# Design review of a nanobody against protein-L-isoaspartate carboxylmethyltransferase

The target was protein-L-isoaspartate carboxylmethyltransferase from Microbacteriaceae.

Target sequence, possibly a single domain: MPFRSQDTLQEWLDEFHDLGYPVTGTLRVLPQDGEDGSNTGLVAVSLRNASTVTYIQPESHGSHRWVVTLEPRENAVILDAAGLHGLASELSIASVLCAFLQGKSQSVSD

Starting nanobody, numbered sequentially: QVQLVESGGGLVQPGRSLRLSCAASGYTLSDFWNAWYRQAPGKQRELVASIFDEGNIDYADSVKGRFTISRDNGKNTVYLQMNSLKPEDTAVYYCNVRPPNYWGQGTQVTVSS

Predicted starting complex, target first:
Amino acid sequence: MPFRSQDTLQEWLDEFHDLGYPVTGTLRVLPQDGEDGSNTGLVAVSLRNASTVTYIQPESHGSHRWVVTLEPRENAVILDAAGLHGLASELSIASVLCAFLQGKSQSVSD
Amino acid sequence: QVQLVESGGGLVQPGRSLRLSCAASGYTLSDFWNAWYRQAPGKQRELVASIFDEGNIDYADSVKGRFTISRDNGKNTVYLQMNSLKPEDTAVYYCNVRPPNYWGQGTQVTVSS
């Protein structure tokens, strides 16, 4: 089961943007080292309302199941009501993006 | 291959300043989360500052207002400007990028009279 290339992942992200979701943060394909040197990537999610390292990729090498990783934090996230609402909206978009990428990945024959 | 090289550490008196640099090769810093961590003897490593882009910067409470993380994309280098240094800032400072986690070898900062 191949990882998708960075170019393929960028094409899928471009398609996602065309769907018109109200993305407020930055969505970006980042390169990742493949164990065999293959050209692979993940999608970084730069949240506006938290500094948490957040990204989307397959659960494991060769998996068609995609997951969102929120890495451990050092400091508490302290938000007022508007900030919390904003973060919830960003996480909803991340969820939709994760499902979209999973659907695209499952349509690839390999 | 990602390589991270820290520099700029040293021995300084309290109240003075240092600027740490982390130069990267095989890696475009603006495409990744960049961070500075520190570890004092007998303590756990702790986050000092992180940056992804201008809208995503974070600092440990103990350094807010004194330290500034920044990035020079032309030099592919991330900086930590450390002002008003205190003895409690004494530690080995590590440059970090993620994902995945890559660490530099560290640079010693000692703040002492």

All structures and binding changes were computed rather than measured, and reflect how a structure prediction model rated each mutant's interface.

## The CDRs against the target's strands and loops

N56T+Y59F+Y102F was predicted to weaken binding relative to the starting design, which remained the parent. Binder Asn56 had hydrogen-bonded to the backbone of target Leu47 and rested against target Ser51, while neither tyrosine made much contact. The mutant could not be placed reliably. Losing the Asn56 amide was a plausible cause, though it was not tested alone.

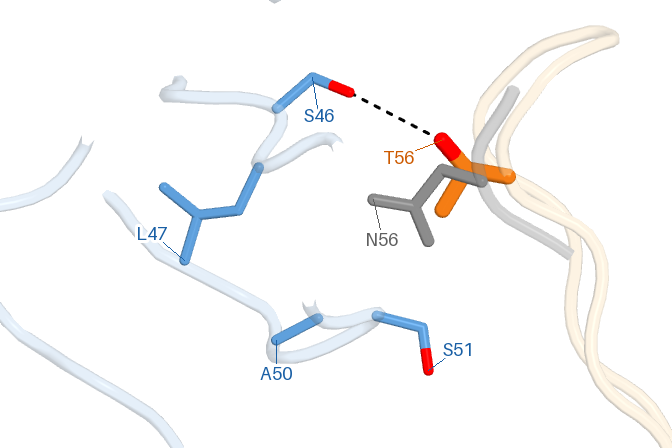
N56T beside target Ser46, Leu47 and Ser51, with the old side chain gray, the new one orange and target residues blue. Throughout, dashed lines are the polar contacts of just the one model drawn; the text follows the consensus of the predictions, so the two can differ.

F52L+R98T+Y102K was expected to be a far weaker binder. Binder Phe52 had lain against target Arg28 and Ser46, and binder Arg98 had touched target Val53 and formed a salt bridge with Glu71. The mutant gave up both the ring and that charge, and had no dependable binding mode to show which mattered.

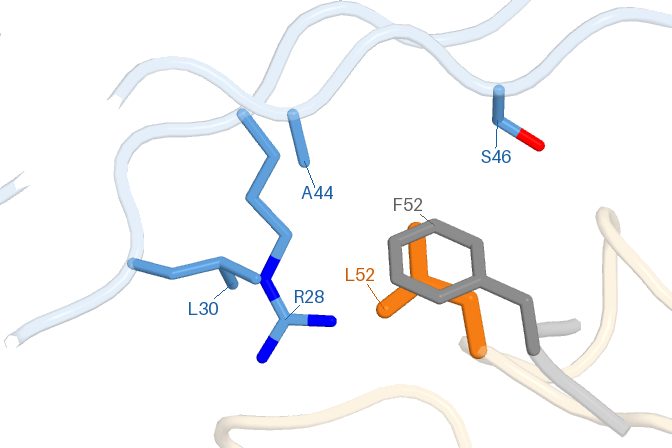
F52L among target Arg28, Leu30, Ala44 and Ser46.

F32A+F52L was predicted to strengthen binding and became the parent. Binder Phe32 had covered target Leu30 and Pro31. Ala32 only grazed Leu30, and binder Leu52 now packed against it, a good match of aliphatic side chains. The nanobody shifted, bringing its Asn56 to target Thr26 and Ser46. In exchange, binder Asp58 lost its hydrogen bond to target Ser51, Arg98 its salt bridge to target Glu71, and Pro99 its contact with target Leu42. Since leucine was acceptable here, the previous loss probably involved the accompanying mutations or the retained Phe32.

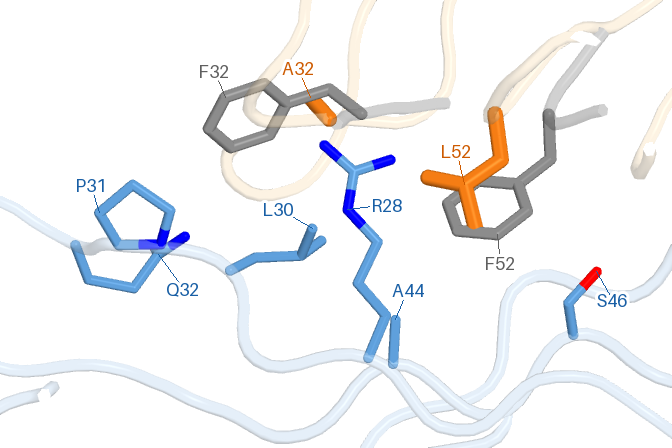
F52L and F32A near target Arg28, Leu30, Pro31 and Ser46.

L52N+R98F weakened predicted binding greatly and left the docking uncertain. It put a polar amide where binder Leu52 had met target Leu30, and a rigid ring where binder Arg98 had lain along target Val53 and Glu71. Either could have spoiled the fit.

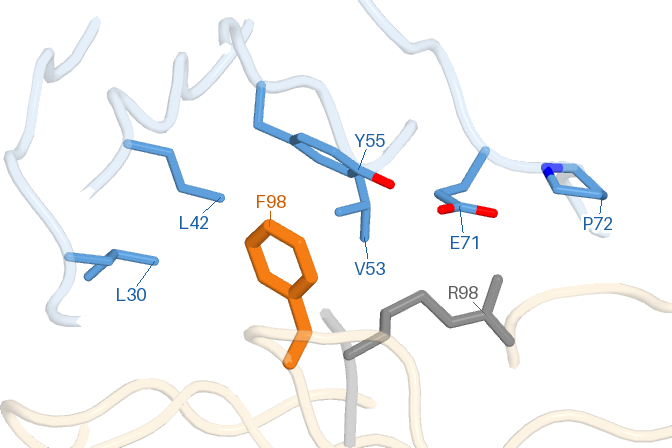
R98F near target Val53, Tyr55 and Glu71.

## Binder positions 55 to 58 and the flanking CDRs

D31N+D58K gave an expected stronger binder and was carried forward. Binder position 31 touched target Pro31 both before and after. The clearer change was at binder position 58, where aspartate had only leaned on target Ser51. Lysine reached target Ala50 as well and hydrogen-bonded to the target's Leu47 backbone. Its length and donor group seemed to suit this loop, although D31N may have contributed.

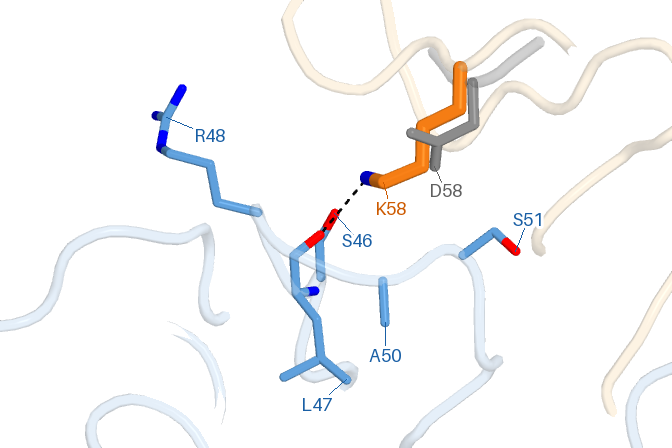
D58K beside target Leu47, Ala50 and Ser51.

G55D+N56S left predicted binding about unchanged and was not kept. Binder Ser56 preserved the hydrogen bonds that asparagine had made to target Thr26 and Ser46, though not the packing on Ser46. Binder Asp55 merely brushed target Thr26, where glycine had made no lasting contact.

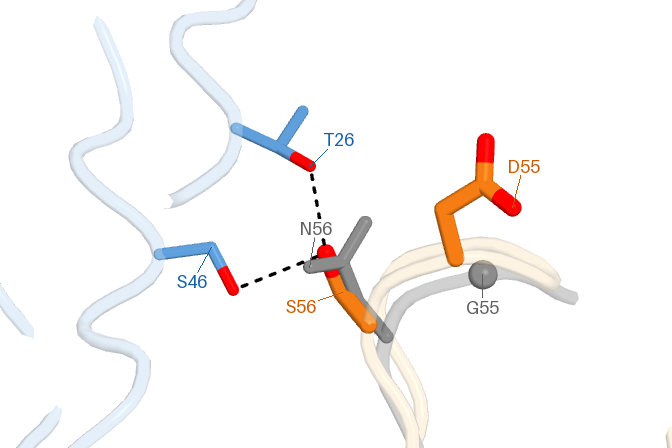
N56S and G55D near target Thr26 and Ser46.

S30G+G55D+R98N was predicted to strengthen binding, and this mutant became the parent. Binder Gly30 kept the backbone hydrogen bond to target Arg28, and Asp55 had no consistent partner. Binder Asn98 lay against target Val53 and Glu71 as arginine had, but without its hydrogen bond to the target's Pro72 backbone. These contacts did not explain the gain.

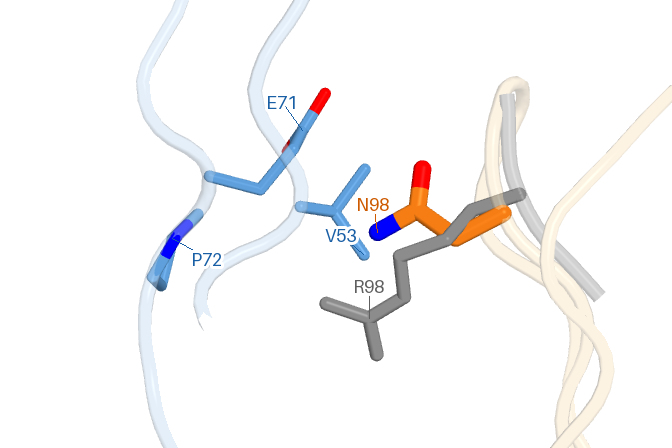
R98N beside target Val53, Glu71 and Pro72.

## Binder position 52 and the target's hydrophobic patches

With G30S+A32T+L52E, expected binding fell sharply and no reliable complex emerged. The mutations restored an earlier serine and enlarged binder Ala32, which had only skimmed target Leu30. The likelier problem was the charge replacing binder Leu52, which had packed against that same leucine while making a backbone hydrogen bond to target Arg28.

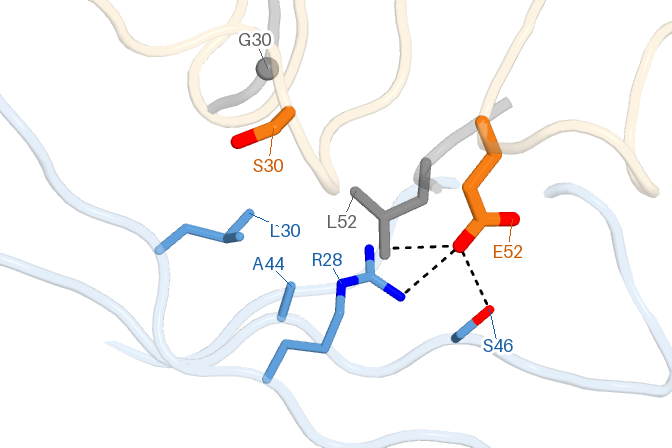
L52E and G30S near target Arg28, Leu30, Ala44 and Ser46.

W33D+L52M+P99L was also expected to be a much weaker binder, with no settled position on the target. Binder Trp33 had spanned target Ala44, Val45, Ser46 and Val53, a largely nonpolar surface that a small, charged aspartate would cover poorly. Changing binder Leu52 at target Leu30 and binder Pro99 at target Tyr55 may have added to the loss.

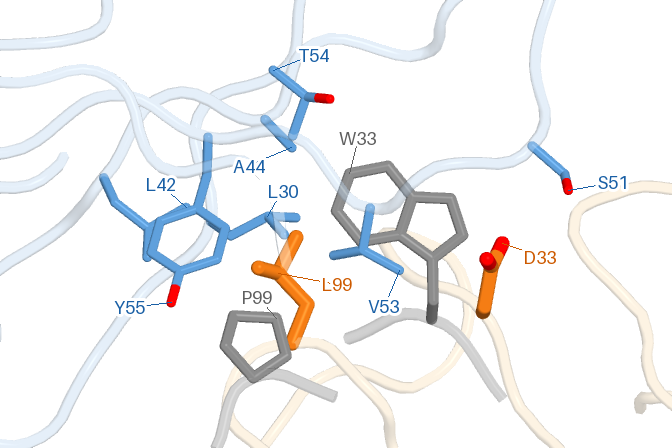
P99L and W33D near target Ala44, Val53 and Tyr55.

L52Q+N98D was predicted to weaken binding severely. Its placement was uncertain, but the parent's contacts suggested two reasons. Glutamine offered target Leu30 a polar partner, and aspartate brought a negative charge to where binder Asn98 had touched target Val53 and the acidic Glu71.

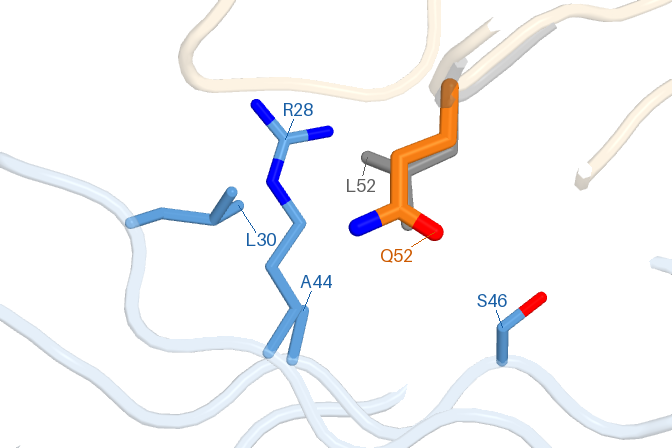
L52Q, overlaid on the parent's pose, near target Arg28 and Leu30.

G30E+L52G+P99T likewise produced a far weaker predicted binder that could not be docked with confidence. Glycine removed the binder side chain facing target Leu30, threonine replaced the proline ring against target Tyr55, and glutamate added bulk and charge near target Arg28. Lost nonpolar packing was a reasonable explanation.

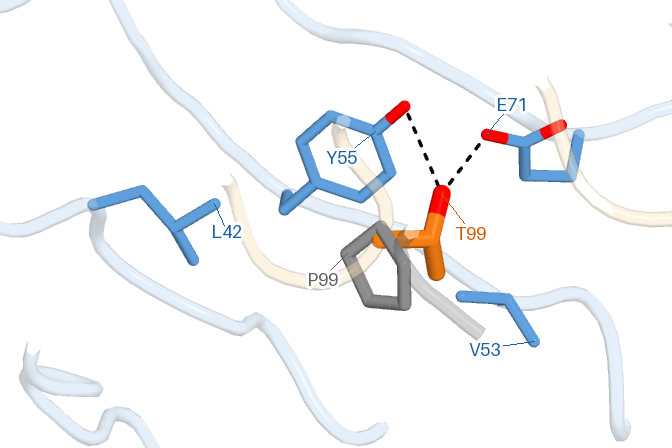
P99T among target Leu42, Val53, Tyr55 and Glu71.

## Polar contacts at target Thr26, Arg28 and the Leu47 loop

N56Q+K58S was predicted to weaken binding substantially. Binder Gln56 still hydrogen-bonded to target Thr26 but no longer to Ser46, and the short Ser58 lost lysine's hold on target Leu47, Ala50 and Ser51. A salt bridge between binder framework Arg45 and target Glu74 also disappeared, so the disturbance appeared to spread beyond CDR2.

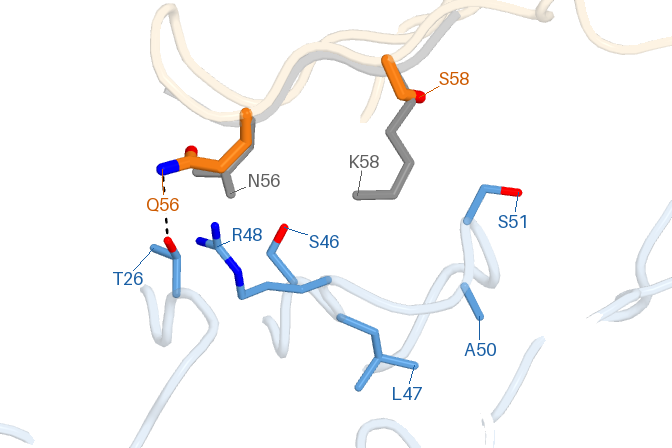
N56Q and K58S near target Thr26, Ser46, Leu47 and Ser51.

For N31A+D53H+P99S, the prediction was much weaker binding and no trustworthy complex. Histidine removed the negative charge that had paired binder Asp53 with target Arg28. The other mutations altered the residues resting on target Pro31 and Tyr55, so the cause could not be isolated.

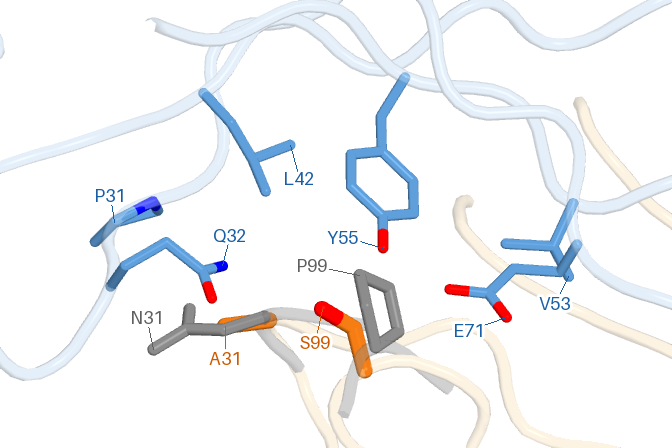
P99S and N31A, overlaid on the parent's pose, near target Pro31, Gln32 and Tyr55.

G30L+K58D was expected to be a far weaker binder. Binder Leu30 retained the backbone hydrogen bond to target Arg28, whereas Asp58 lost the contacts with target Leu47 and Ala50 and scarcely reached Ser51. This again pointed to the value of lysine at position 58, although a cost from leucine could not be excluded.

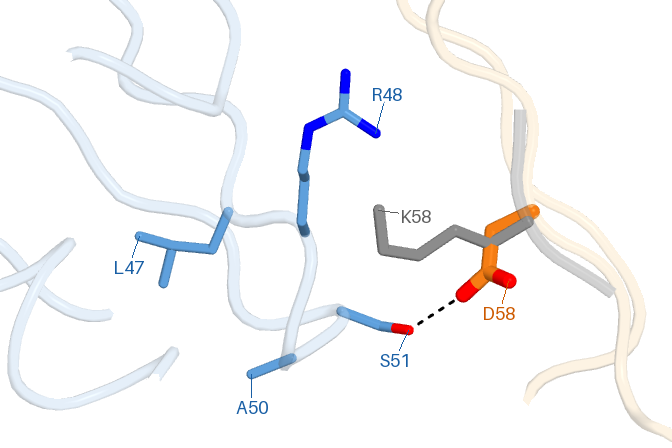
K58D beside target Leu47, Arg48, Ala50 and Ser51.

G30D+L52F was predicted to weaken binding. Binder Asp30 added a salt bridge to target Arg28, and Phe52 spread over target Arg28, Leu30, Ala44 and Ser46. However, the backbone hydrogen bond from binder position 52 to Arg28 was gone. The larger ring may have displaced the backbone, but the contacts gave no clear explanation.

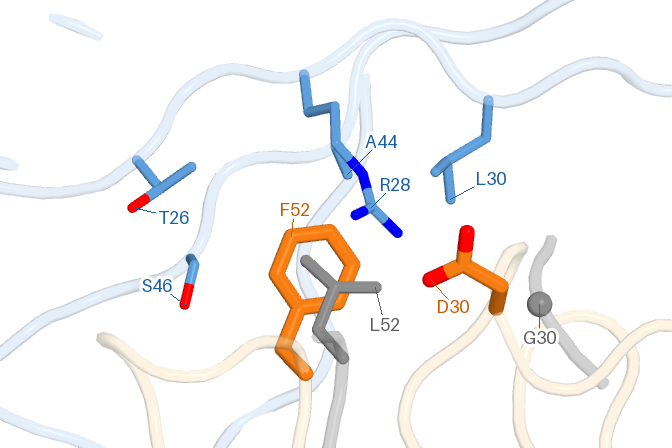
L52F and G30D near target Arg28, Leu30, Ala44 and Ser46.

G30F+D53R brought a large drop in expected binding and left the binding mode unresolved. Arginine put a positive charge where binder Asp53 had paired with target Arg28, probably turning attraction into repulsion. Phenylalanine in place of binder Gly30 may have crowded the same site.

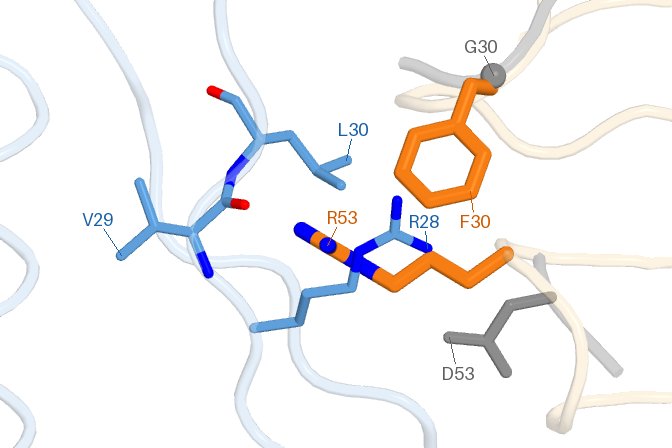
D53R and G30F, overlaid on the parent's pose, near target Arg28, Val29 and Leu30.

A32M+N56Y was predicted to weaken binding greatly, again without a reliable placement. Both mutations added bulk, one where binder Ala32 had grazed target Leu30 and the other where binder Asn56 had hydrogen-bonded to target Thr26 and Ser46. Tyrosine was probably too large to reproduce those bonds.

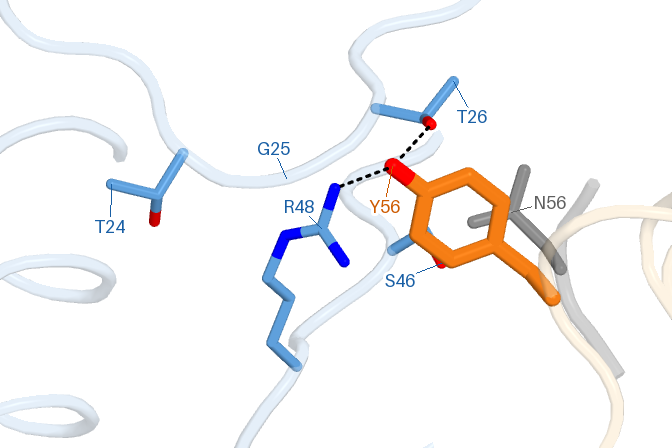
N56Y near target Thr26, Ser46 and Arg48.

## The interface as a whole

The best design carried S30G+D31N+F32A+F52L+G55D+D58K+R98N. It was expected to be a far stronger binder than the starting nanobody, and its interface was modelled with confidence.

Final sequence: QVQLVESGGGLVQPGRSLRLSCAASGYTLGNAWNAWYRQAPGKQRELVASILDEDNIKYADSVKGRFTISRDNGKNTVYLQMNSLKPEDTAVYYCNVNPPNYWGQGTQVTVSS

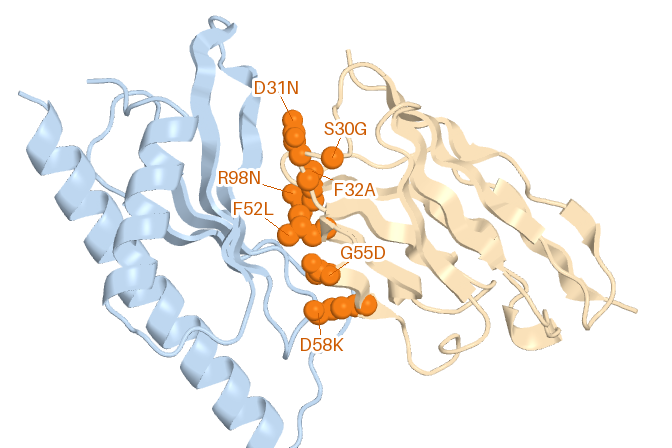
The final complex, with the target pale blue, the binder pale orange and side chains that differ from the start as orange spheres.

The predictions favored a nonpolar centre, with binder Trp33 over target Ala44 to Ser46 and Val53, Leu52 on target Leu30, and Pro99 on target Tyr55. Leucine at binder position 52 did best alongside a small alanine at 32.

Around this centre, they favored an acid at binder position 53 for target Arg28, a compact hydrogen-bonding residue at 56 (asparagine or serine) for target Thr26 and Ser46, and a long donor, lysine, at 58 for the target's Leu47 loop. The best design also had glycine at 30, a neutral asparagine at 98 beside target Glu71, and framework Tyr37, Arg45 and Trp103 against target Glu74. Those framework residues were never varied.

The predictions disfavored mutants with polar residues or glycine at binder position 52, acids at 33 or 98, larger residues at 56 or short ones at 58, and those lacking Asp53 or Pro99. Because every mutant combined mutations, these preferences remained inferences about the individual positions.